A histidine on a loop of the DUF5675 domain-containing protein is the landmark of the site considered here. The starting nanobody gathers its CDR3 around this residue, while CDR2 and part of the framework meet other loop residues of the target.

Target sequence: MKRFELKRRYFPHGTYSTLHREDGSQVCVMVERAWKNNAQGESCITEGTYTMYPHKSPKFGECYALEAKALGVTRYGPSLRSHILIHKANYPSQLQGCLAPGVDFGFVGDEWAVVNSTAAFNALMRELGGEPASLTIVKD

Starting nanobody: QLQLVESGGGLVQAGGSMRLSCAASRNVVDFDVGWHRQAPGKQRELVAKIYKDGTYYADSVKGRFTISRDNTKNTVYLQMNSLKVEDTAVYYCAAFDTEEFEYYWGQGTQVTVSS

The predicted pose of the binder on its target:
Amino acid sequence: MKRFELKRRYFPHGTYSTLHREDGSQVCVMVERAWKNNAQGESCITEGTYTMYPHKSPKFGECYALEAKALGVTRYGPSLRSHILIHKANYPSQLQGCLAPGVDFGFVGDEWAVVNSTAAFNALMRELGGEPASLTIVKD
Amino acid sequence: QLQLVESGGGLVQAGGSMRLSCAASRNVVDFDVGWHRQAPGKQRELVAKIYKDGTYYADSVKGRFTISRDNTKNTVYLQMNSLKVEDTAVYYCAAFDTEEFEYYWGQGTQVTVSS
């Protein structure tokens, strides 16, 4: 099972991160919602270790879903958080607690964002190869 | 589009009971529907949620609150028993459309628990 680390930086308007392989090399950057006390639909999820599962979403198609029962996150519920996906997006308002990869940070209008999310997402999907993986989320 | 309208809030003495209703403008059988609350100066928190195949309750309300649904009336209920002053908040109904990946919120109903 491949192991990844997400190193988060927290801001009032969003959470901006770098994703790293086990050897420390960077895969991509990511964007999430700001921390809002783990509130559904509003907040990024808690720090900790999750399993990333290959997933098929009616809206987003092939993607990945996060699960850590001990942290209150399951793919479908019942749990405090559910349906936490990695999918294509650029900035926090497009996310409802999910994670979006990008090639780099940038701006869409005045919004601090990730750019080239489709390219980063496709590269991440190829690297994962449809297999489960581990994701550890920490503060940078 | 989905509209949610809460009702049943009001003033109640500690130890009392109250039932909240959340009327949906259409069928929500495929939605995860829940109740959230927000006390003054605090963040909104999940209280209870009903999924297709189960329920979730926050630790602070387990054993006292029961969520249920009547799909023939497009309505979700929150039965609140053994109410405490700490349960005082605005209670919001929220529904998550798992297919369109959209959250919908009601406007809230005030619950005030007096000692």

All structures are computed, and each effect described comes from a model's rating of the interface, not from a measurement. Residues are numbered sequentially along each chain, without an antibody scheme, which makes the target's histidine H83.

The binder's F101, in CDR3, lies against target residues F60, H83, L85 and C98. What does the replacement F101H do?

Result: It is predicted to improve binding, and this mutant becomes the current lead. Histidine keeps those neighbours, adds contact with the target's K59 and forms a hydrogen bond to the backbone of H83. A smaller ring with polar nitrogens probably suits a spot that is only partly hydrophobic.

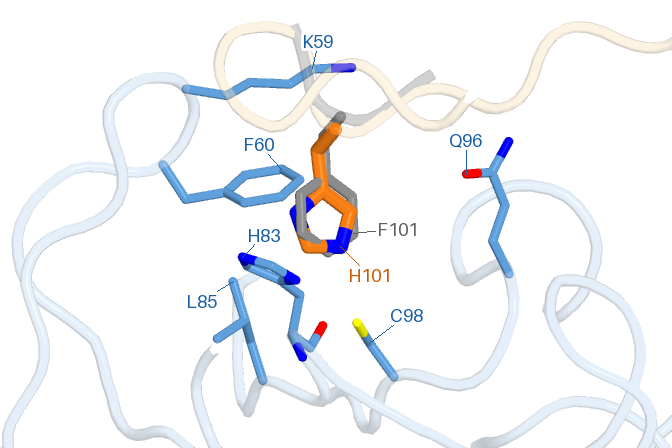
F101H, with the old side chain in gray, the new one in orange, and target residues K59, F60, H83, L85, Q96 and C98 in blue. These views use one predicted model apiece and draw its polar contacts as dashes; a bond that most other predictions lack is treated as absent in the text.

Further along CDR3, Y103 rests on the target's Q40, G41 and Q96. How does Y103R fare?

Result: Predicted affinity is lower than for the current lead, so tyrosine stays. Arginine still touches Q40 and hydrogen-bonds to Q96, but it leaves G41. A flexible chain may cover this patch less well than a flat ring.

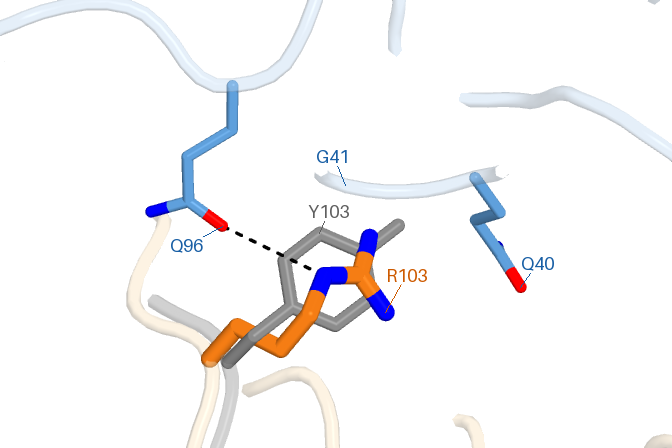
Y103R beside target residues Q40, G41 and Q96.

What if Y103G removes the side chain that meets Q40, G41 and Q96?

Result: The replacement is predicted to impair binding and is dropped. Glycine only grazes Q96. Hydrogen bonds appear elsewhere, but the binder's F96 loses the target's H83 and its H101 loses C98, suggesting that the tyrosine also helps position CDR3.

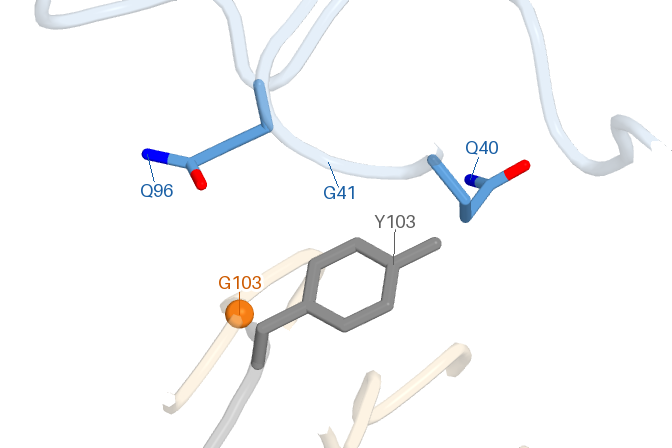
Y103G with target residues Q40, G41 and Q96.

The binder's H101 touches the target's K59, F60, H83, L85 and C98 and bonds to the H83 backbone. What follows from H101Y?

Result: This mutant is expected to have reduced affinity, and histidine is retained. Tyrosine preserves the bond to H83 and adds one from its own backbone to the target's Q96, yet it loses K59, which phenylalanine also misses. Compact size or the K59 contact may therefore matter more than hydrogen bonding.

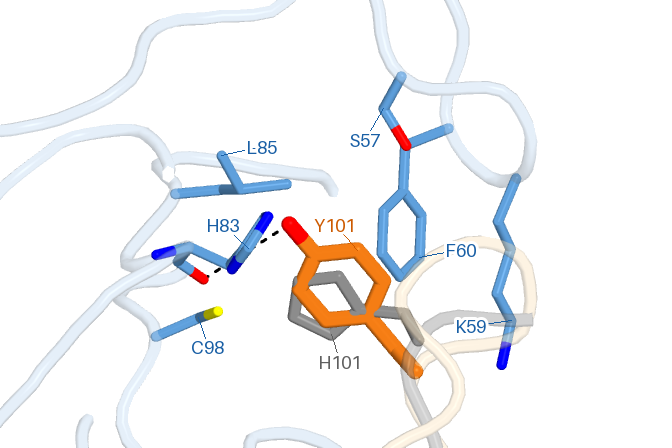
H101Y among target residues S57, K59, F60, H83, L85 and C98.

F96, in the binder's CDR3, leans on the target's H83. What is the effect of F96D?

Result: It is predicted to be harmful, and the current lead stands. Aspartate finds no lasting partner on the target, and the binder's H101 also stops packing against H83. The phenyl ring seems to support the arrangement around H83 in a way that a short, charged group cannot.

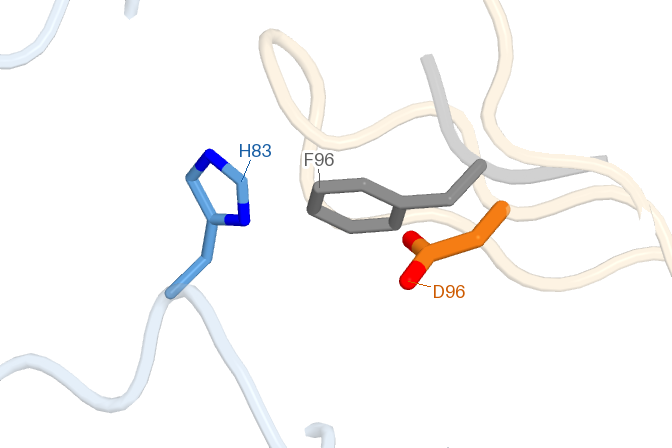
F96D next to the target's H83.

How does Y103A, which leaves a methyl group in place of the ring on the target's Q40, G41 and Q96, compare with the current lead?

Result: Its predicted affinity is lower, so it is set aside. Alanine reaches only G41. Despite gains elsewhere, the binder's F96 and H101 lose their packing on H83, and H101 loses C98. As with glycine, shrinking this residue appears to unsettle its neighbours.

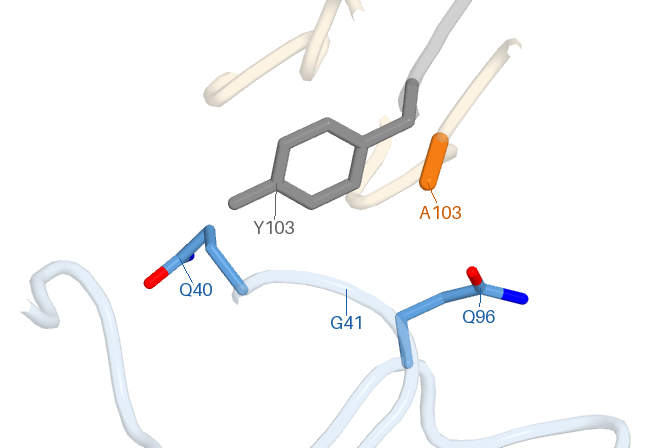
Y103A facing target residues Q40, G41 and Q96.

The binder's E99, also in CDR3, sits against the target's P58. What happens with E99F?

Result: The replacement is predicted to be harmless but brings no clear gain, so glutamate remains. Phenylalanine rests on P58 as well, which suggests that this contact does not require a negative charge.

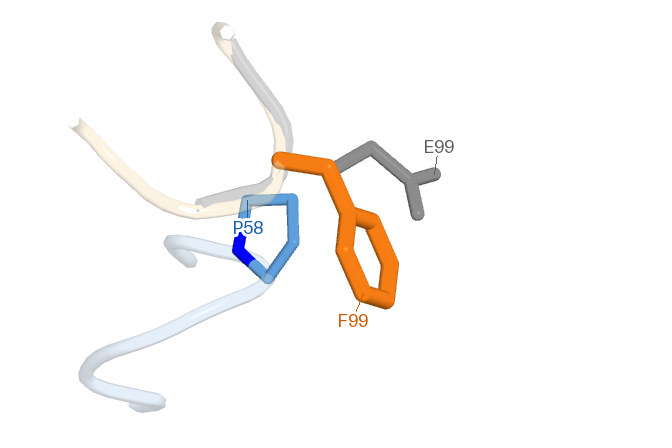
E99F alongside the target's P58.

Y103Q offers an amide to the target's Q40, G41 and Q96, where the tyrosine ring lies. How does the model respond?

Result: Binding is predicted to be impaired, and Y103 is kept. Glutamine touches only G41, and new bonds from the binder's K49 to the target backbone at S79 and L80 do not compensate. Arginine, glycine, alanine and glutamine all fall short, probably because none spans the patch as the ring does.

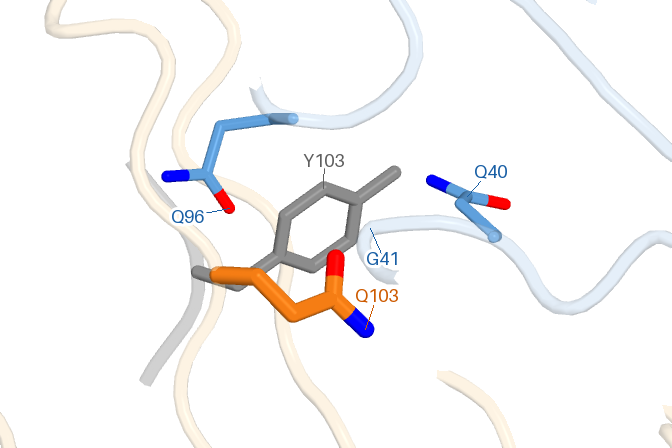
Y103Q near target residues Q40, G41 and Q96.

In CDR1, D32 only brushes the target's S82 and H83. What comes of D32G?

Result: Predicted affinity is much higher, and F101H+D32G becomes the current lead. Glycine makes no steady contact itself, but the CDR2 contacts shift. The binder's K49 bonds to the backbone of S79 and L80 while giving up its packing on Q40, Y56 gains P78, and Y51 loses G77 and its bond to S79. A plausible reading is that aspartate holds a charge near the interface without a good partner, and removing it lets the surfaces settle.

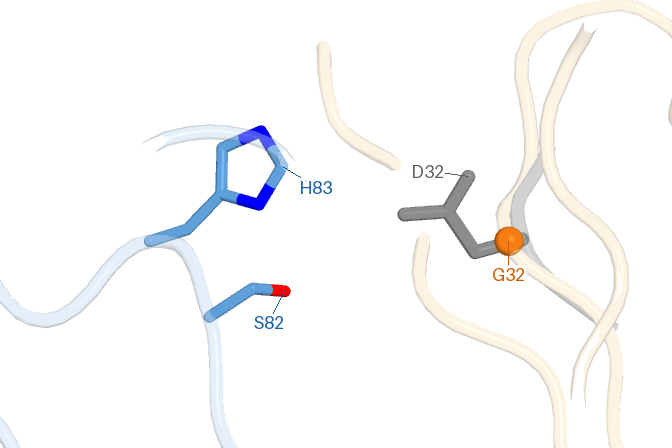
D32G with target residues S82 and H83.

G54, in CDR2, is just within reach of the target's P78. What does G54L bring?

Result: It is expected to reduce affinity sharply and is not adopted. Leucine lies against P78 and some contacts form elsewhere, but the binder's H36 loses the target's Q40, K49 loses its bond to Q40, and Y51 leaves Y76. The added bulk may push the nanobody out of position, or the loop may need glycine's backbone freedom.

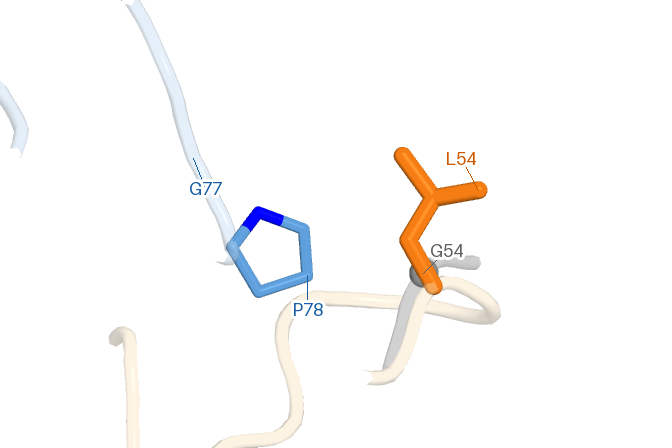
G54L beside target residues G77 and P78.

With G32 in place, the binder's H101 still touches the target's K59, F60, H83, L85 and C98, though without the bond to the H83 backbone. How does H101Y do in this setting?

Result: It is predicted to be very harmful, so histidine stays. Tyrosine bonds to the H83 backbone but again loses K59. Elsewhere, the binder's H36 leaves Q40 while Y56 picks up L80. An extra hydrogen bond apparently cannot offset a poorer fit.

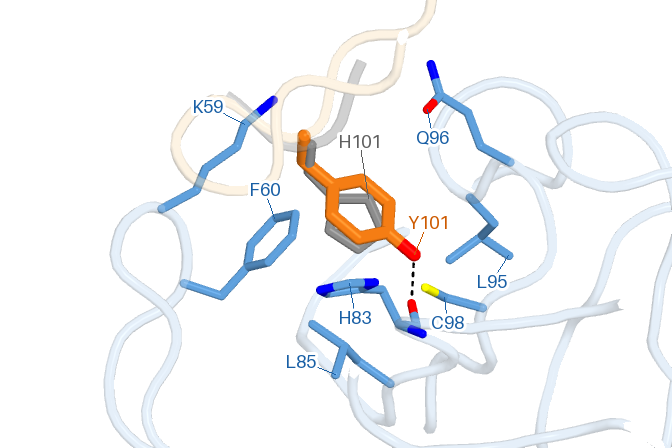
H101Y amid target residues K59, F60, H83, L85, L95, Q96 and C98.

E99K reverses the charge of the binder residue resting on the target's P58. What is the outcome?

Result: Predicted affinity is far lower, and the mutant is discarded. Lysine keeps P58 and adds a backbone-to-backbone hydrogen bond with the target's K59, while the binder's H36 loses Q40. Since neutral phenylalanine is tolerated in an earlier lead, the likely problem is a positive charge close to K59.

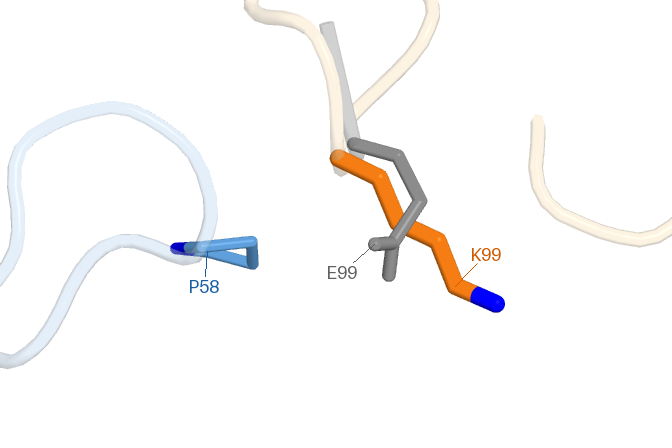
E99K next to the target's P58.

T55, in CDR2, makes only glancing contact with the target's P78. Where does T55Y leave the design?

Result: Predicted affinity is about the same, and threonine is kept. Tyrosine also merely skims P78, although the binder's K49 now touches that proline. This position probably lies too far toward the edge to contribute much.

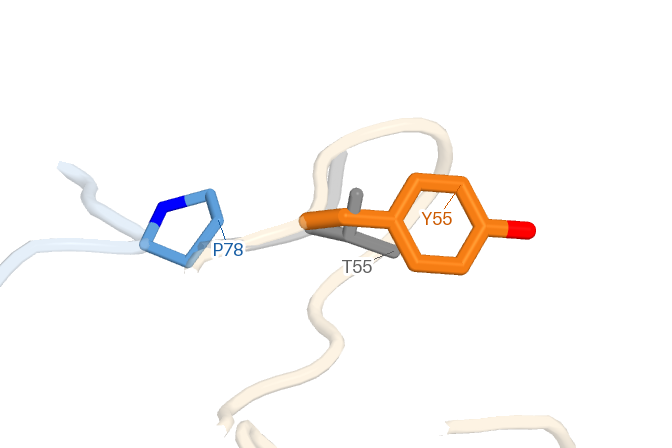
T55Y near the target's P78.

What about G54M, which puts a flexible, unbranched side chain where glycine grazes the target's P78?

Result: The replacement is predicted to impair binding severely, leaving the current lead unchanged. Methionine settles on P78 with the same losses at the target's Q40 and Y76 as leucine. Two different shapes giving one pattern suggest that there is little room for bulk here.

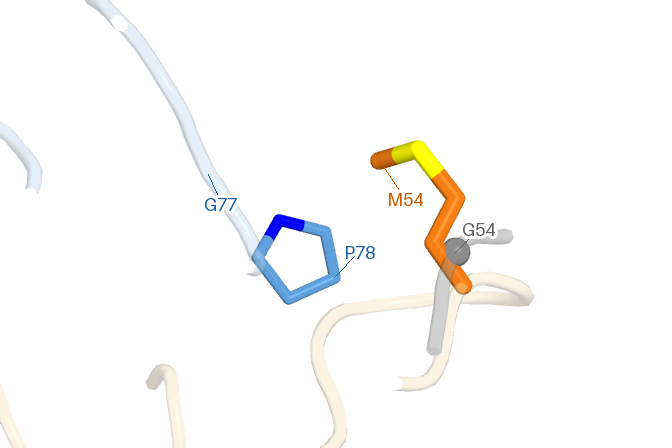
G54M with target residues G77 and P78.

The binder's G32 has no stable contact with the target. What does G32E change?

Result: It is expected to enhance affinity, and the mutant becomes the current lead. Glutamate lies against the target's P78 and hydrogen-bonds to S82 and the backbone of S79. It is one methylene longer than the original aspartate, so reach probably explains the order: an acid that finds partners is favored over glycine, and glycine over an acid that stops short.

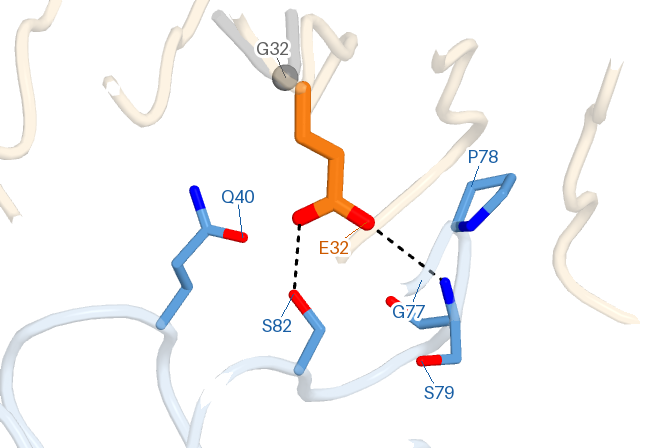
G32E among target residues Q40, G77, P78, S79 and S82.

Y56, in CDR2, covers the target's P78 and S79. How does Y56L turn out?

Result: Predicted affinity is much lower, so tyrosine stays. Leucine holds S79 but not P78, and the binder's E32 loses P78 too, even as H101 regains C98 and its bond to the H83 backbone. Aromatic rings often stack well on proline, which may be what leucine cannot reproduce.

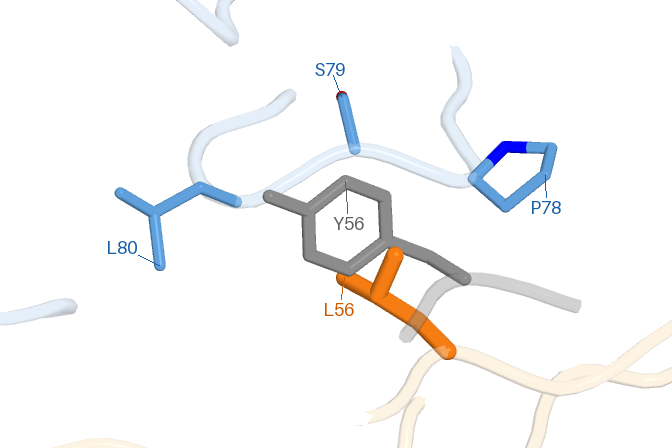
Y56L beside target residues P78, S79 and L80.

The best design overall is D32E+F101H relative to the start. Its predicted affinity is far higher than the starting nanobody's, and its interface is modelled with confidence.

Final nanobody: QLQLVESGGGLVQAGGSMRLSCAASRNVVDFEVGWHRQAPGKQRELVAKIYKDGTYYADSVKGRFTISRDNTKNTVYLQMNSLKVEDTAVYYCAAFDTEEHEYYWGQGTQVTVSS

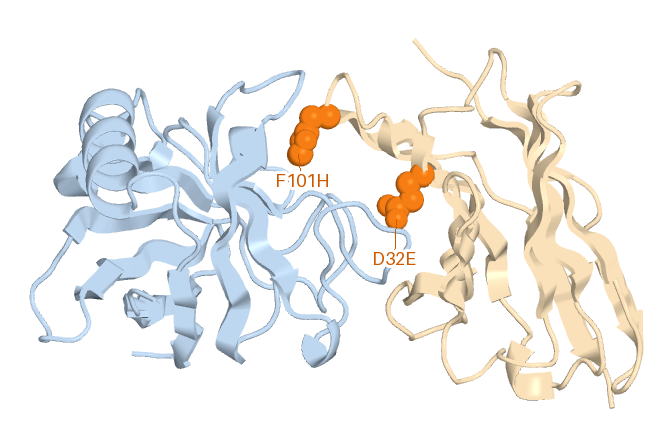
The final complex, with the target in pale blue, the binder in pale orange, and the changed side chains E32 and H101 as orange spheres.

For this target, the predictions favor a CDR3 that presents rings of suitable size: a compact histidine at 101 against the target's K59, F60, H83 and L85, phenylalanine at 96 on H83, and tyrosine at 103 across Q40, G41 and Q96. Along the target loop from Y76 to S82, they favor a glutamate at binder position 32, long enough to hydrogen-bond, and a tyrosine at 56 on P78. The binder's K49, Y51 and E102 (salt-bridged to the target's K59) also carry the modelled interface, with help from T98 and framework residues H36, Q43 and L46, although no mutant tests them.

Binder positions 55 and 99 accept an aromatic residue without predicted benefit. The predictions argue against bulk in place of G54, a positive charge at 99, aspartate at 32 or 96, tyrosine at 101, and loss of the ring at 56 or 103, even where such a replacement brings a new hydrogen bond.